The surface this antibody covers on the SiaC family regulatory phosphoprotein domain-containing protein from Bacteroidota is mostly helical. Two helical stretches and their adjoining loops present hydrophobic side chains among charged and polar ones.

Target sequence, possibly one domain of the protein: MELISLESTKKTPNVLLDPSGKIRIGGRSIPEDASKFYDNILNWVLDYCHTPSDSTIVDIELEYFNSGSAKFVMQILRELSELLTEGKDLKVNWYYEEGDDDILERGEYYSSILDLEINFIETD

Starting antibody Fv: VH: EVQLVQSGAEVKKPGSSVKVSCKASGGTESNYLISWVRQAPGQGLEWMGVIINLRGKANYAQKFQGRVTITADESTSTAYMELSSLRSEDTAVYYCARQPIPGLPTDDIPYWGQGTLVTVSS VL: NFMLTQPHSVSESPGKTVTISCTRSSGSIDDDPLQWYQQRPGSAPTTVIYDGSNRPSGVPDRFSGSIDSSSNSASLTISGLKTEDEADYYCQSLDLRLIGMVFGGGTKLTVL

Modelled complex:
Amino acid sequence: MELISLESTKKTPNVLLDPSGKIRIGGRSIPEDASKFYDNILNWVLDYCHTPSDSTIVDIELEYFNSGSAKFVMQILRELSELLTEGKDLKVNWYYEEGDDDILERGEYYSSILDLEINFIETD
Amino acid sequence: EVQLVQSGAEVKKPGSSVKVSCKASGGTESNYLISWVRQAPGQGLEWMGVIINLRGKANYAQKFQGRVTITADESTSTAYMELSSLRSEDTAVYYCARQPIPGLPTDDIPYWGQGTLVTVSS
Amino acid sequence: NFMLTQPHSVSESPGKTVTISCTRSSGSIDDDPLQWYQQRPGSAPTTVIYDGSNRPSGVPDRFSGSIDSSSNSASLTISGLKTEDEADYYCQSLDLRLIGMVFGGGTKLTVL
């Protein structure tokens, strides 16, 4: 599998998709066409889950994301959560700034919806 | 086919509480939202809050924060909405509504309960 | 936080076509599933359109839904109007950020 690294833009986050088991999405995600941005990322994740590493670490460092992005972030986490049912290790880290209850609460909703343990990490 | 059946009409005194039930039957999906929506006489639809997958966390509209509690019992497929400190302006028909969670496999059509009239009068 | 805006009322004659608009104030209307509900007096709402343009089984094909991304709006179109179509119509999106329903103010359709 190919390593994919995307630089952030004014409207899209930075992304690292490393087949050794490192996935990162960070910054601001407000694309006008979320599917155009996220479809390739989701397809990479689907392919990764066919032959995953024994241990996968996911870092979600989103400062803000719109409703369209939220759909894809949830889908990505859902696909990765299947690694646990296949006996692989998965660690999901969700970063939020001190006092940013909105970002923290959104991560808590995803943990509940997906029945997925998420490690919440306060920054600053 | 999913059906949502709500508890019967209630007449309440100001300052009391009401608890309305919503029992889901049919369907095999485990990933859905149950929202509570009310409609005062002659008014539009007003969202009150939601519970995820009948066993998940509830979220509330700011107007109702502190007065509304939404809970669920997975073993009976029943959601509950309790509204406290009732006032005459809380007289309305209360609906439960089931909706799919975007990005997850669920039923793709919203379903509504039949509604529960709650009348608050002295 | 976004709002959905509908006209307060529309009217048209039997056999004609009416279009009811639903405009989203911020964020893209394409990003969230959008529903249309019909509510007759004294009855619960029923779904006539879901996810922008899909019609549930049993809803006549003269009901259609569409999304116009350039105007950030949705439309419910009812052709061949019948007197039984006289009802209130609501658009609704699910705000994924808050996981909450957002309703339009409703549109009263009168069939003259």
């Amino acid at each position: 599998m190919e390593l994919i690294s995307l630089e952030s833009t004014k409207k899209t986050p930075n992304v690292l998709l490393d087949p050794s088991g490192k996935i990162r999405i960070g910054g601001r995600s407000i694309p006008e066409d979320a599917s155009k941005f996220y479809d390739n990322i989701l397809n990479w994740v689907l392919d990764y889950c066919h032959t995953p590493s024994d241990s996968t670490i996911v870092d979600i460092e989103l400062e803000y994301f719109n409703s369209g992005s939220a759909k894809f972030v949830m889908q990505i986490l859902r696909e990765l959560s299947e690694l646990l049912t296949e006996g692989k290790d998965l660690k999901v880290n969700w970063y939020y700034e001190e006092g940013d209850d909105d970002i923290l609460e959104r991560g808590e909703y995803y943990s509940s919806i997906l029945d997925l343990e998420i490690n919440f990490i306060e920054t600053d | 086919e999913v059906q949502l059946v709500q508890s019967g009409a209630e007449v309440k005194k100001p300052g009391s509480s009401v608890k309305v039930s919503c029992k889901a039957s049919g369907g095999t999906e485990s990933n859905y939202l149950i929202s509570w929506v009310r409609q005062a006489p002659g008014q539009g639809l007003e969202w009150m809050g939601v519970i995820i997958n009948l066993r998940g966390k509830a979220n509330y509209a700011q107007k109702f924060q502190g007065r509304v509690t939404i809970t669920a019992d997975e073993s009976t497929s029943t959601a509950y909405m309790e509204l406290s400190s009732l006032r005459s302006e809380d007289t309305a028909v209360y609906y439960c509504a089931r909706q799919p969670i975007p990005g997850l496999p669920t039923d793709d059509i919203p379903y509504w309960g039949q509604g529960t009239l709650v009348t608050v009068s002295s | 936080n976004f709002m959905l805006t509908q006209p307060h009322s529309v009217s048209e004659s039997p056999g004609k076509t009416v279009t009811i608009s639903c405009t989203r104030s911020s964020g893209s209307i394409d990003d969230d599933p959008l529903q249309w509900y019909q509510q007759r007096p004294g009855s619960a709402p029923t779904t006539v359109i879901y996810d922008g343009s899909n019609r549930p089984s049993g809803v006549p094909d003269r009901f259609s839904g569409s999304i116009d991304s350039s105007s950030n709006s949705a439309s419910l179109t009812i052709s061949g109007l019948k007197t039984e179509d006289e009802a209130d119509y609501y658009c609704q999106s699910l705000d994924l950020r808050l996981i909450g329903m957002v309703f339009g103010g409703g549109t009263k359709l009168t069939v003259l």

Binder residues carry H: for the heavy chain or L: for the light chain, and target residues have no prefix. Numbering is sequential along each chain, without an antibody numbering scheme. All structures and binding effects here are computed and would need confirming by experiment.

At the start, H:Ile52, H:Ile101 and L:Ile99 cover the patch formed by Tyr109 and Ile113, H:Leu104 rests against Met74 and Arg78, and L:Arg97 pairs with Asp102. Each trial makes one replacement in the reference, the best design so far.

## Trial 1: L:Asp31Ser

The binder with L:Asp31Ser should bind far more avidly than the starting reference. In CDR-L1, the aspartate only grazes Gly68, whereas serine hydrogen-bonds to Tyr64 and makes a backbone hydrogen bond with Arg106. L:Asp30 also gains a hydrogen bond to Asn66, and H:Pro102 settles against Lys71. A small, neutral side chain probably lets the loop seat better. This variant becomes the reference.

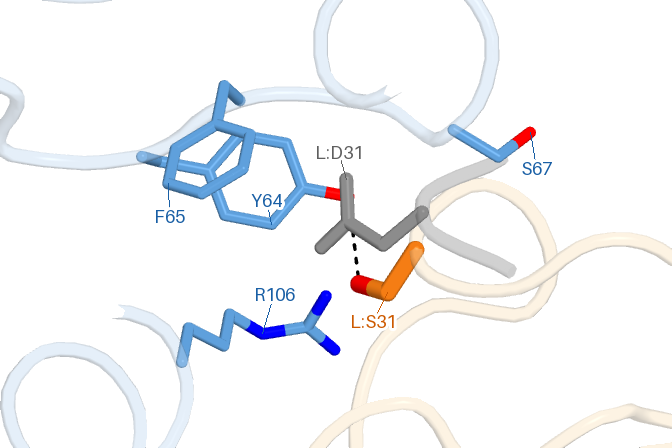
L:Asp31Ser, with the old binder overlaid on the new pose, shows the old side chain in gray, the new in orange, and target Tyr64, Ser67 and Arg106 in blue. These views use one predicted model apiece and draw its polar contacts as dashes; the text counts only contacts that most of the models share.

## Trial 2: L:Ile99Phe

L:Ile99Phe brings a large predicted loss of affinity. The isoleucine in CDR-L3 lies against Tyr109, and phenylalanine reaches Ile113 too. However, the pose shifts, separating H:Pro102 from Lys71 and H:Leu104 from Met74. The ring may be too bulky to fit without moving the binder, and isoleucine stays.

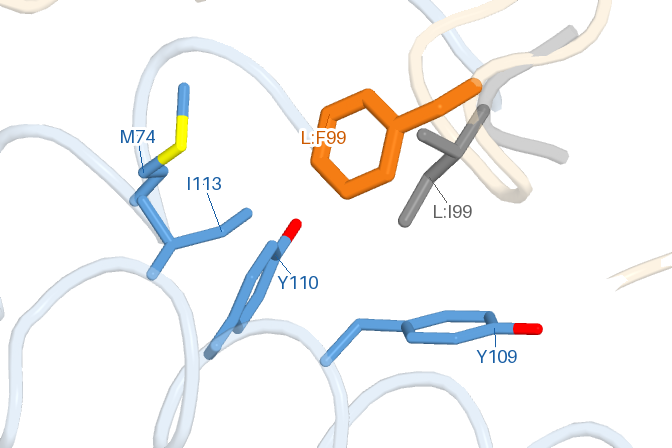
L:Ile99Phe is shown near Met74, Tyr109 and Ile113, with the old binder overlaid on the new pose.

## Trial 3: L:Ser31Tyr

In the L:Ser31Tyr variant, the binder's predicted hold is much weaker. Tyrosine keeps serine's hydrogen bonds and adds packing against Tyr64 and Arg106, but the L:Asp30 bond to Asn66 disappears, as does packing by H:Pro102 and H:Pro105. Bulk here seems to unsettle other contacts, so serine remains.

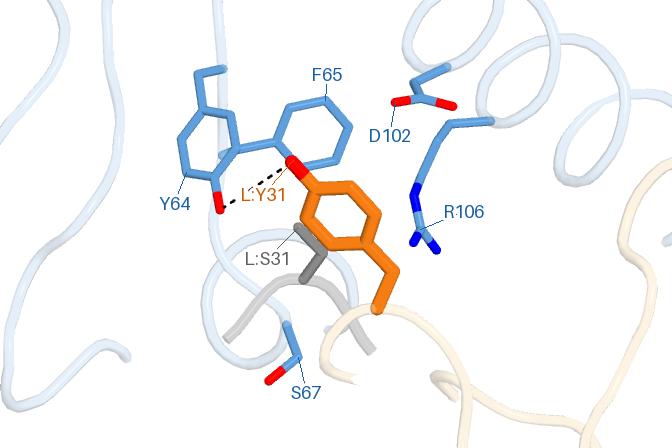
L:Ser31Tyr appears beside Tyr64, Ser67 and Arg106.

## Trial 4: H:Pro105Ile

The binder with H:Pro105Ile should bind about as avidly as the reference. The proline in CDR-H3 leans on Arg78, while isoleucine finds no lasting partner. A new salt bridge from H:Asp108 to Lys71 may offset that loss. The replacement is not kept.

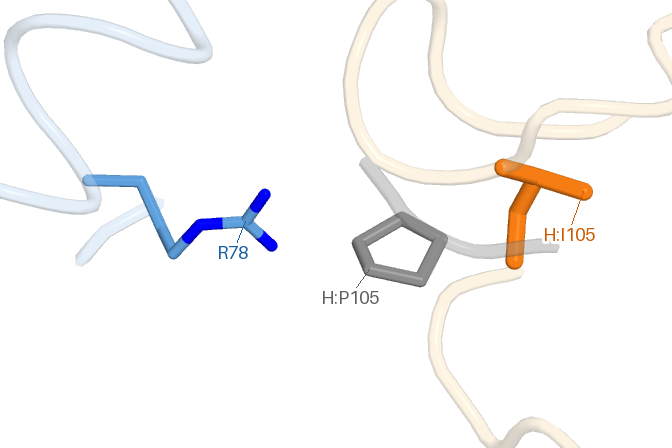
H:Pro105Ile is drawn with Arg78.

## Trial 5: L:Asp32Arg

L:Asp32Arg gives a steep fall in predicted affinity. The aspartate in CDR-L1 forms a salt bridge with Arg106. Arginine pairs with Asp102 and Glu105 instead, but puts a positive charge beside Arg106, and L:Asp30 loses hydrogen bonds to Asn66 and Ser67. Repulsion and extra length probably outweigh the new bridges. Aspartate stays.

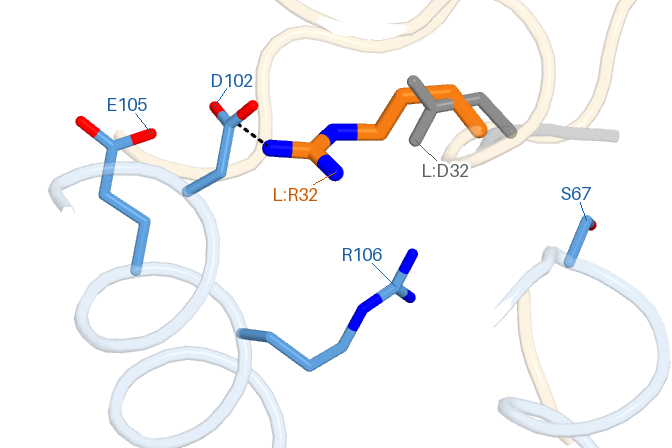
L:Asp32Arg is shown among Asp102, Glu105 and Arg106.

## Trial 6: H:Ile101Met

In the H:Ile101Met variant, the computed hold on the target is far weaker. The isoleucine in CDR-H3 sits against Ile113, but with methionine the complex cannot be placed reliably, so no new contacts can be read. A compact, branched side chain may fit here better than a long, flexible one. The reference stands.

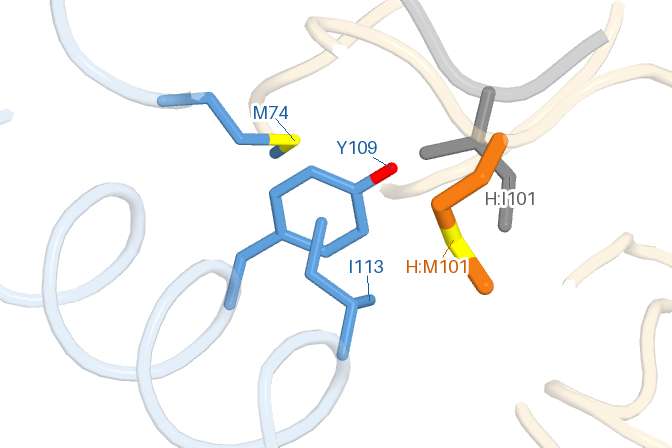
H:Ile101Met appears with Met74, Tyr109 and Ile113.

## Trial 7: L:Pro33Glu

The binder with L:Pro33Glu should bind far less avidly than the reference. Proline rests on Ser67, and glutamate trades this for a salt bridge with Arg106. Meanwhile, H:Pro102 leaves Lys71 and L:Asp30 loses its bond to Asn66. Proline, which is retained, may give CDR-L1 a shape worth more than the added charge pair.

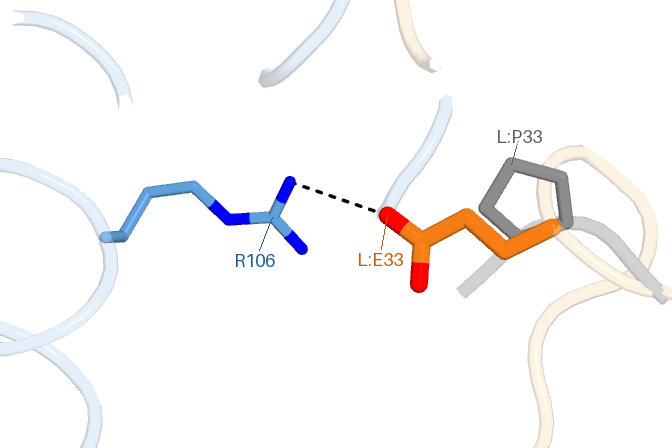
L:Pro33Glu is shown beside Arg106, with the old binder overlaid on the new pose.

## Trial 8: H:Asn53Leu

H:Asn53Leu yields a predicted affinity gain. Neither asparagine nor leucine at this CDR-H2 position touches the target consistently, so the contacts do not explain the result. The variant becomes the reference, carrying L:Asp31Ser with it.

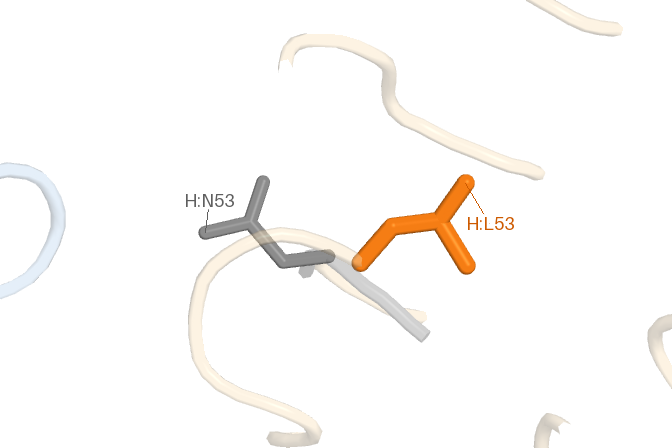
H:Asn53Leu has no target residue near enough to be drawn.

## Trial 9: H:Ile101Leu

In the H:Ile101Leu variant, the binder's hold is expected to be much weaker. Isoleucine contacts Ile113, whereas leucine, like methionine, leaves no trustworthy model of the complex. Leucine has the same size as isoleucine but branches farther from the backbone, which suggests that shape matters here beyond hydrophobicity. Isoleucine stays.

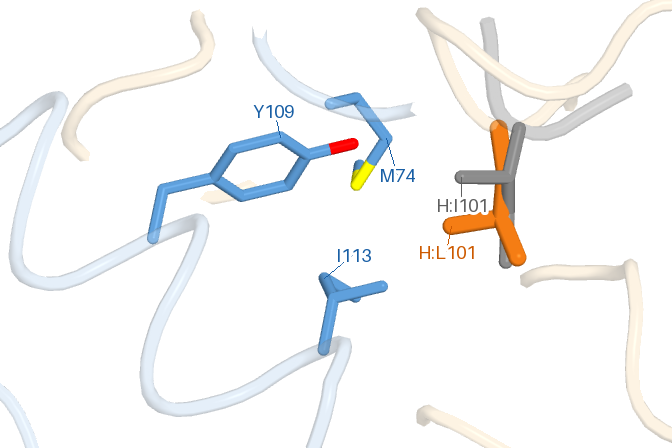
H:Ile101Leu is drawn near Met74, Tyr109 and Ile113.

## Trial 10: H:Pro105Thr

The binder with H:Pro105Thr should bind more avidly than the reference. Threonine gives up proline's packing against Arg78 and has no stable contact of its own. H:Asp108 gains a salt bridge to Lys71, although L:Arg24 and L:Arg97 come near the like-charged Arg106.

Isoleucine produces the same bridge in an earlier reference without a gain, so the bridge alone is an incomplete explanation. A smaller, polar side chain may suit this loop position better. The variant becomes the reference.

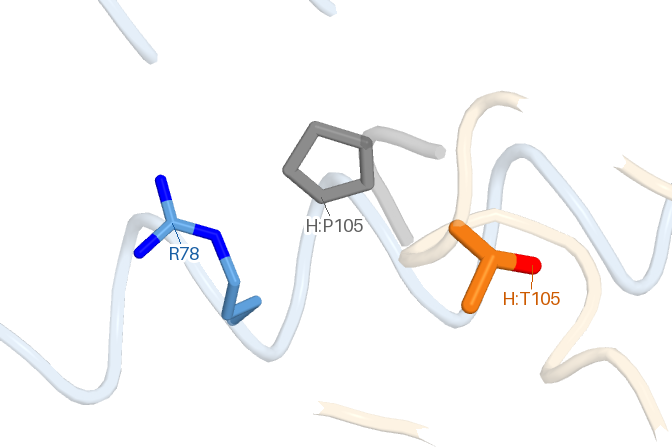
H:Pro105Thr appears with Arg78.

## Trial 11: H:Arg55Ser

H:Arg55Ser leaves predicted affinity about level. The arginine in CDR-H2 hydrogen-bonds to the backbone of Ile113 and Leu114 and lies against Asp115, while serine makes no persistent contact. Those bonds may add little because water can satisfy the same groups. The reference is unchanged.

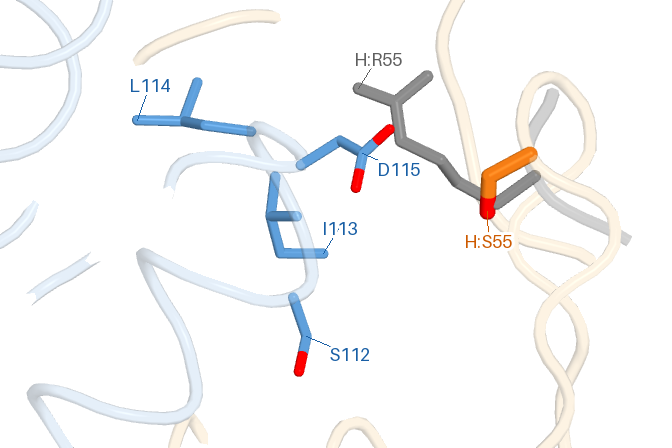
H:Arg55Ser is shown with Ile113, Leu114 and Asp115.

## Trial 12: H:Arg55His

In the H:Arg55His variant, the modelled hold is essentially unchanged. Histidine exchanges arginine's contacts for a hydrogen bond to the Ser112 backbone, and the H:Asp108 bridge to Lys71 is lost. That bridge appears dispensable here. Histidine is not carried forward.

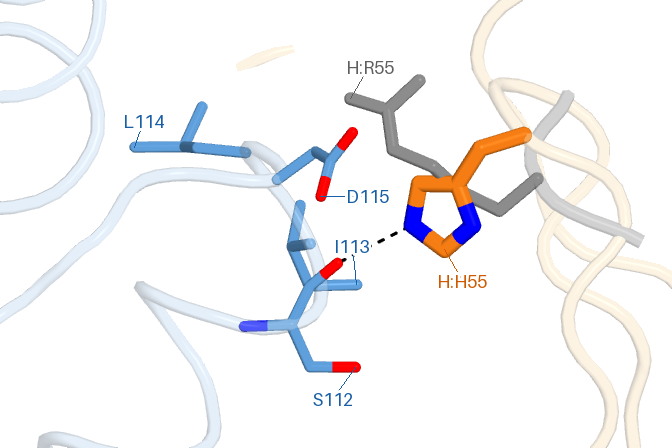
H:Arg55His appears beside the target stretch from Ser112 to Asp115.

## Trial 13: H:Arg55Asn

The binder with H:Arg55Asn should bind roughly as avidly as the reference. Asparagine also bonds to the Ser112 backbone in place of Ile113 and Leu114. H:Lys57 gains a salt bridge with Asp115 as H:Asp108 loses its own with Lys71, and these changes may balance. Arginine stays.

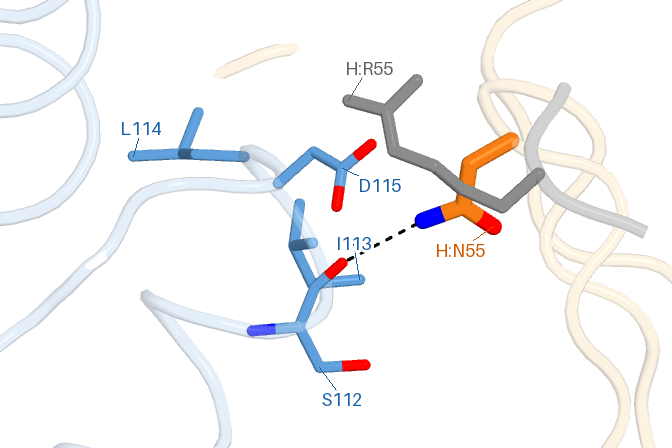
H:Arg55Asn is drawn with Ser112, Ile113, Leu114 and Asp115.

## Trial 14: L:Leu96Met

L:Leu96Met gives near parity in predicted affinity. The leucine in CDR-L3 contacts Tyr109, and methionine preserves this while also reaching Ala70. Either hydrophobic side chain seems adequate, and the reference keeps leucine.

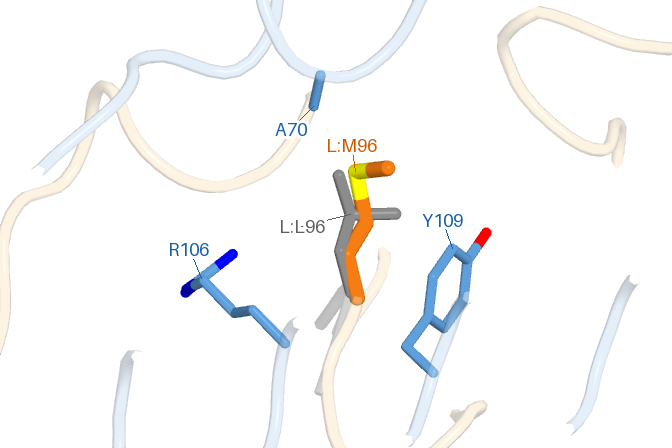
L:Leu96Met is shown among Ala70, Arg106 and Tyr109.

## Trial 15: H:Gly103Val

In the H:Gly103Val variant, the predicted hold is far weaker. The glycine in CDR-H3 just brushes Lys71, Met74 and Gln75, and with valine no dependable binding arrangement emerges. There may be no room for a side chain against this helix, or the loop may need glycine's backbone freedom. Glycine remains.

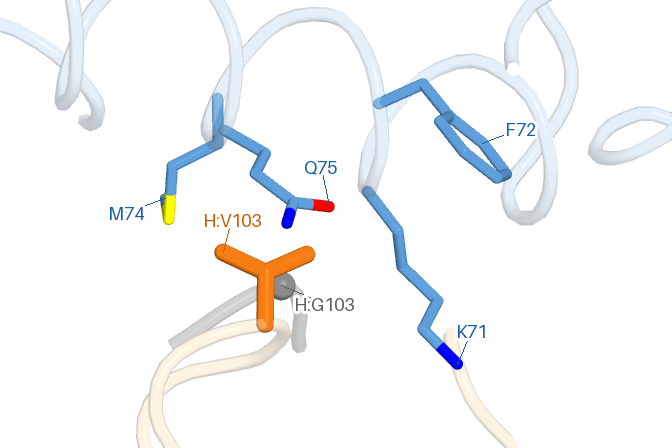
H:Gly103Val appears with Lys71, Met74 and Gln75.

## Trial 16: L:Asp32His

The binder with L:Asp32His should bind about as avidly as the reference. Histidine loses aspartate's salt bridge with Arg106 and only skims that residue and Ser67. Elsewhere, the L:Ser31 bond to Tyr64 is among the losses, while H:Arg55 pairs with Asp115 and L:Leu96 meets Arg106. The bridge thus looks replaceable, suggesting that arginine's penalty at this position comes from its charge or length. Aspartate is retained.

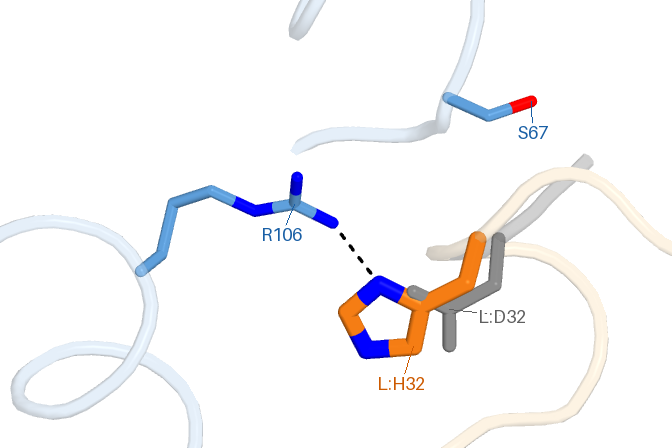
L:Asp32His is drawn beside Ser67 and Arg106.

## Trial 17: H:Arg55Lys

H:Arg55Lys leaves predicted affinity much the same. Lysine keeps the hydrogen bond to the Ile113 backbone, drops the one to Leu114 and forms a salt bridge with Asp115. This position again appears tolerant, and the reference stands.

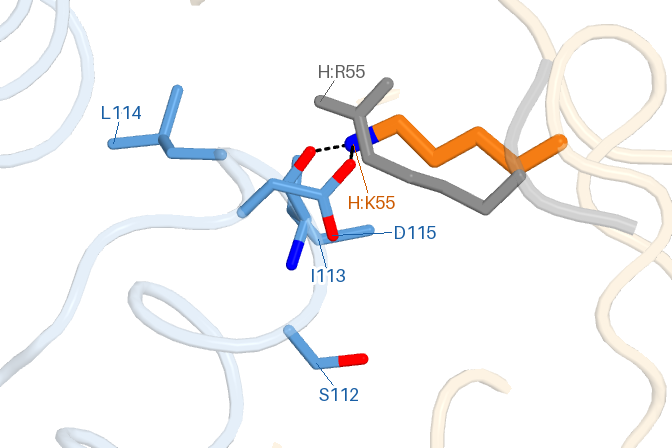
H:Arg55Lys is shown near Ile113, Leu114 and Asp115.

## The resulting design

The best design overall is the reference from trial 10, which combines L:Asp31Ser, H:Asn53Leu and H:Pro105Thr. It is predicted to bind far more strongly than the start, and its interface is modelled with confidence.

Final sequence: VH: EVQLVQSGAEVKKPGSSVKVSCKASGGTESNYLISWVRQAPGQGLEWMGVIILLRGKANYAQKFQGRVTITADESTSTAYMELSSLRSEDTAVYYCARQPIPGLTTDDIPYWGQGTLVTVSS VL: NFMLTQPHSVSESPGKTVTISCTRSSGSIDSDPLQWYQQRPGSAPTTVIYDGSNRPSGVPDRFSGSIDSSSNSASLTISGLKTEDEADYYCQSLDLRLIGMVFGGGTKLTVL

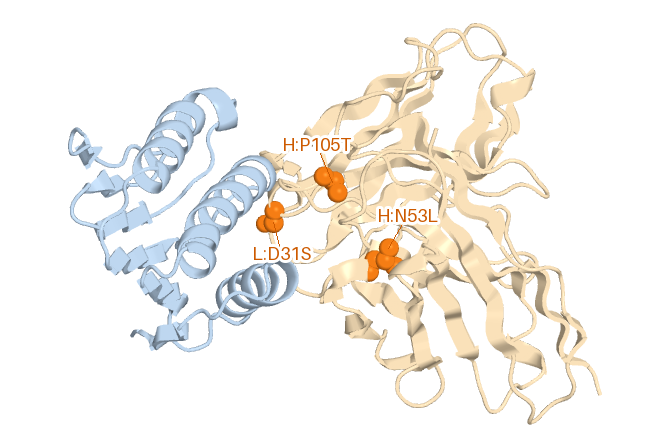
The whole final complex shows the target in pale blue, the binder in pale orange and the side chains that differ from the start as orange spheres.

## What this target wants

The predictions favor closely fitted aliphatic side chains over Met74, Tyr109 and Ile113. Isoleucine is preferred at H:101 and L:99, and either leucine or methionine serves at L:96. H:Ile52 and H:Leu104 add packing, while L:Arg97 pairs with Asp102 and Glu105 and L:Asp51 with Lys71, though no trial tests these binder residues.

Facing Tyr64, Ser67 and Arg106, the predictions favor a small, neutral hydrogen-bonding residue at L:31, aspartate or histidine at L:32, and proline at L:33. In the heavy chain they favor glycine at H:103, along with leucine at H:53 and threonine at H:105, neither of which steadily touches the target. H:55 accepts a range of polar and basic side chains.

The changes to avoid, by these predictions, are aromatic bulk at L:31 or L:99, arginine at L:32, glutamate at L:33, valine at H:103 and a differently shaped side chain at H:101. An added local contact can accompany a large predicted loss, so each replacement is best judged across the whole interface.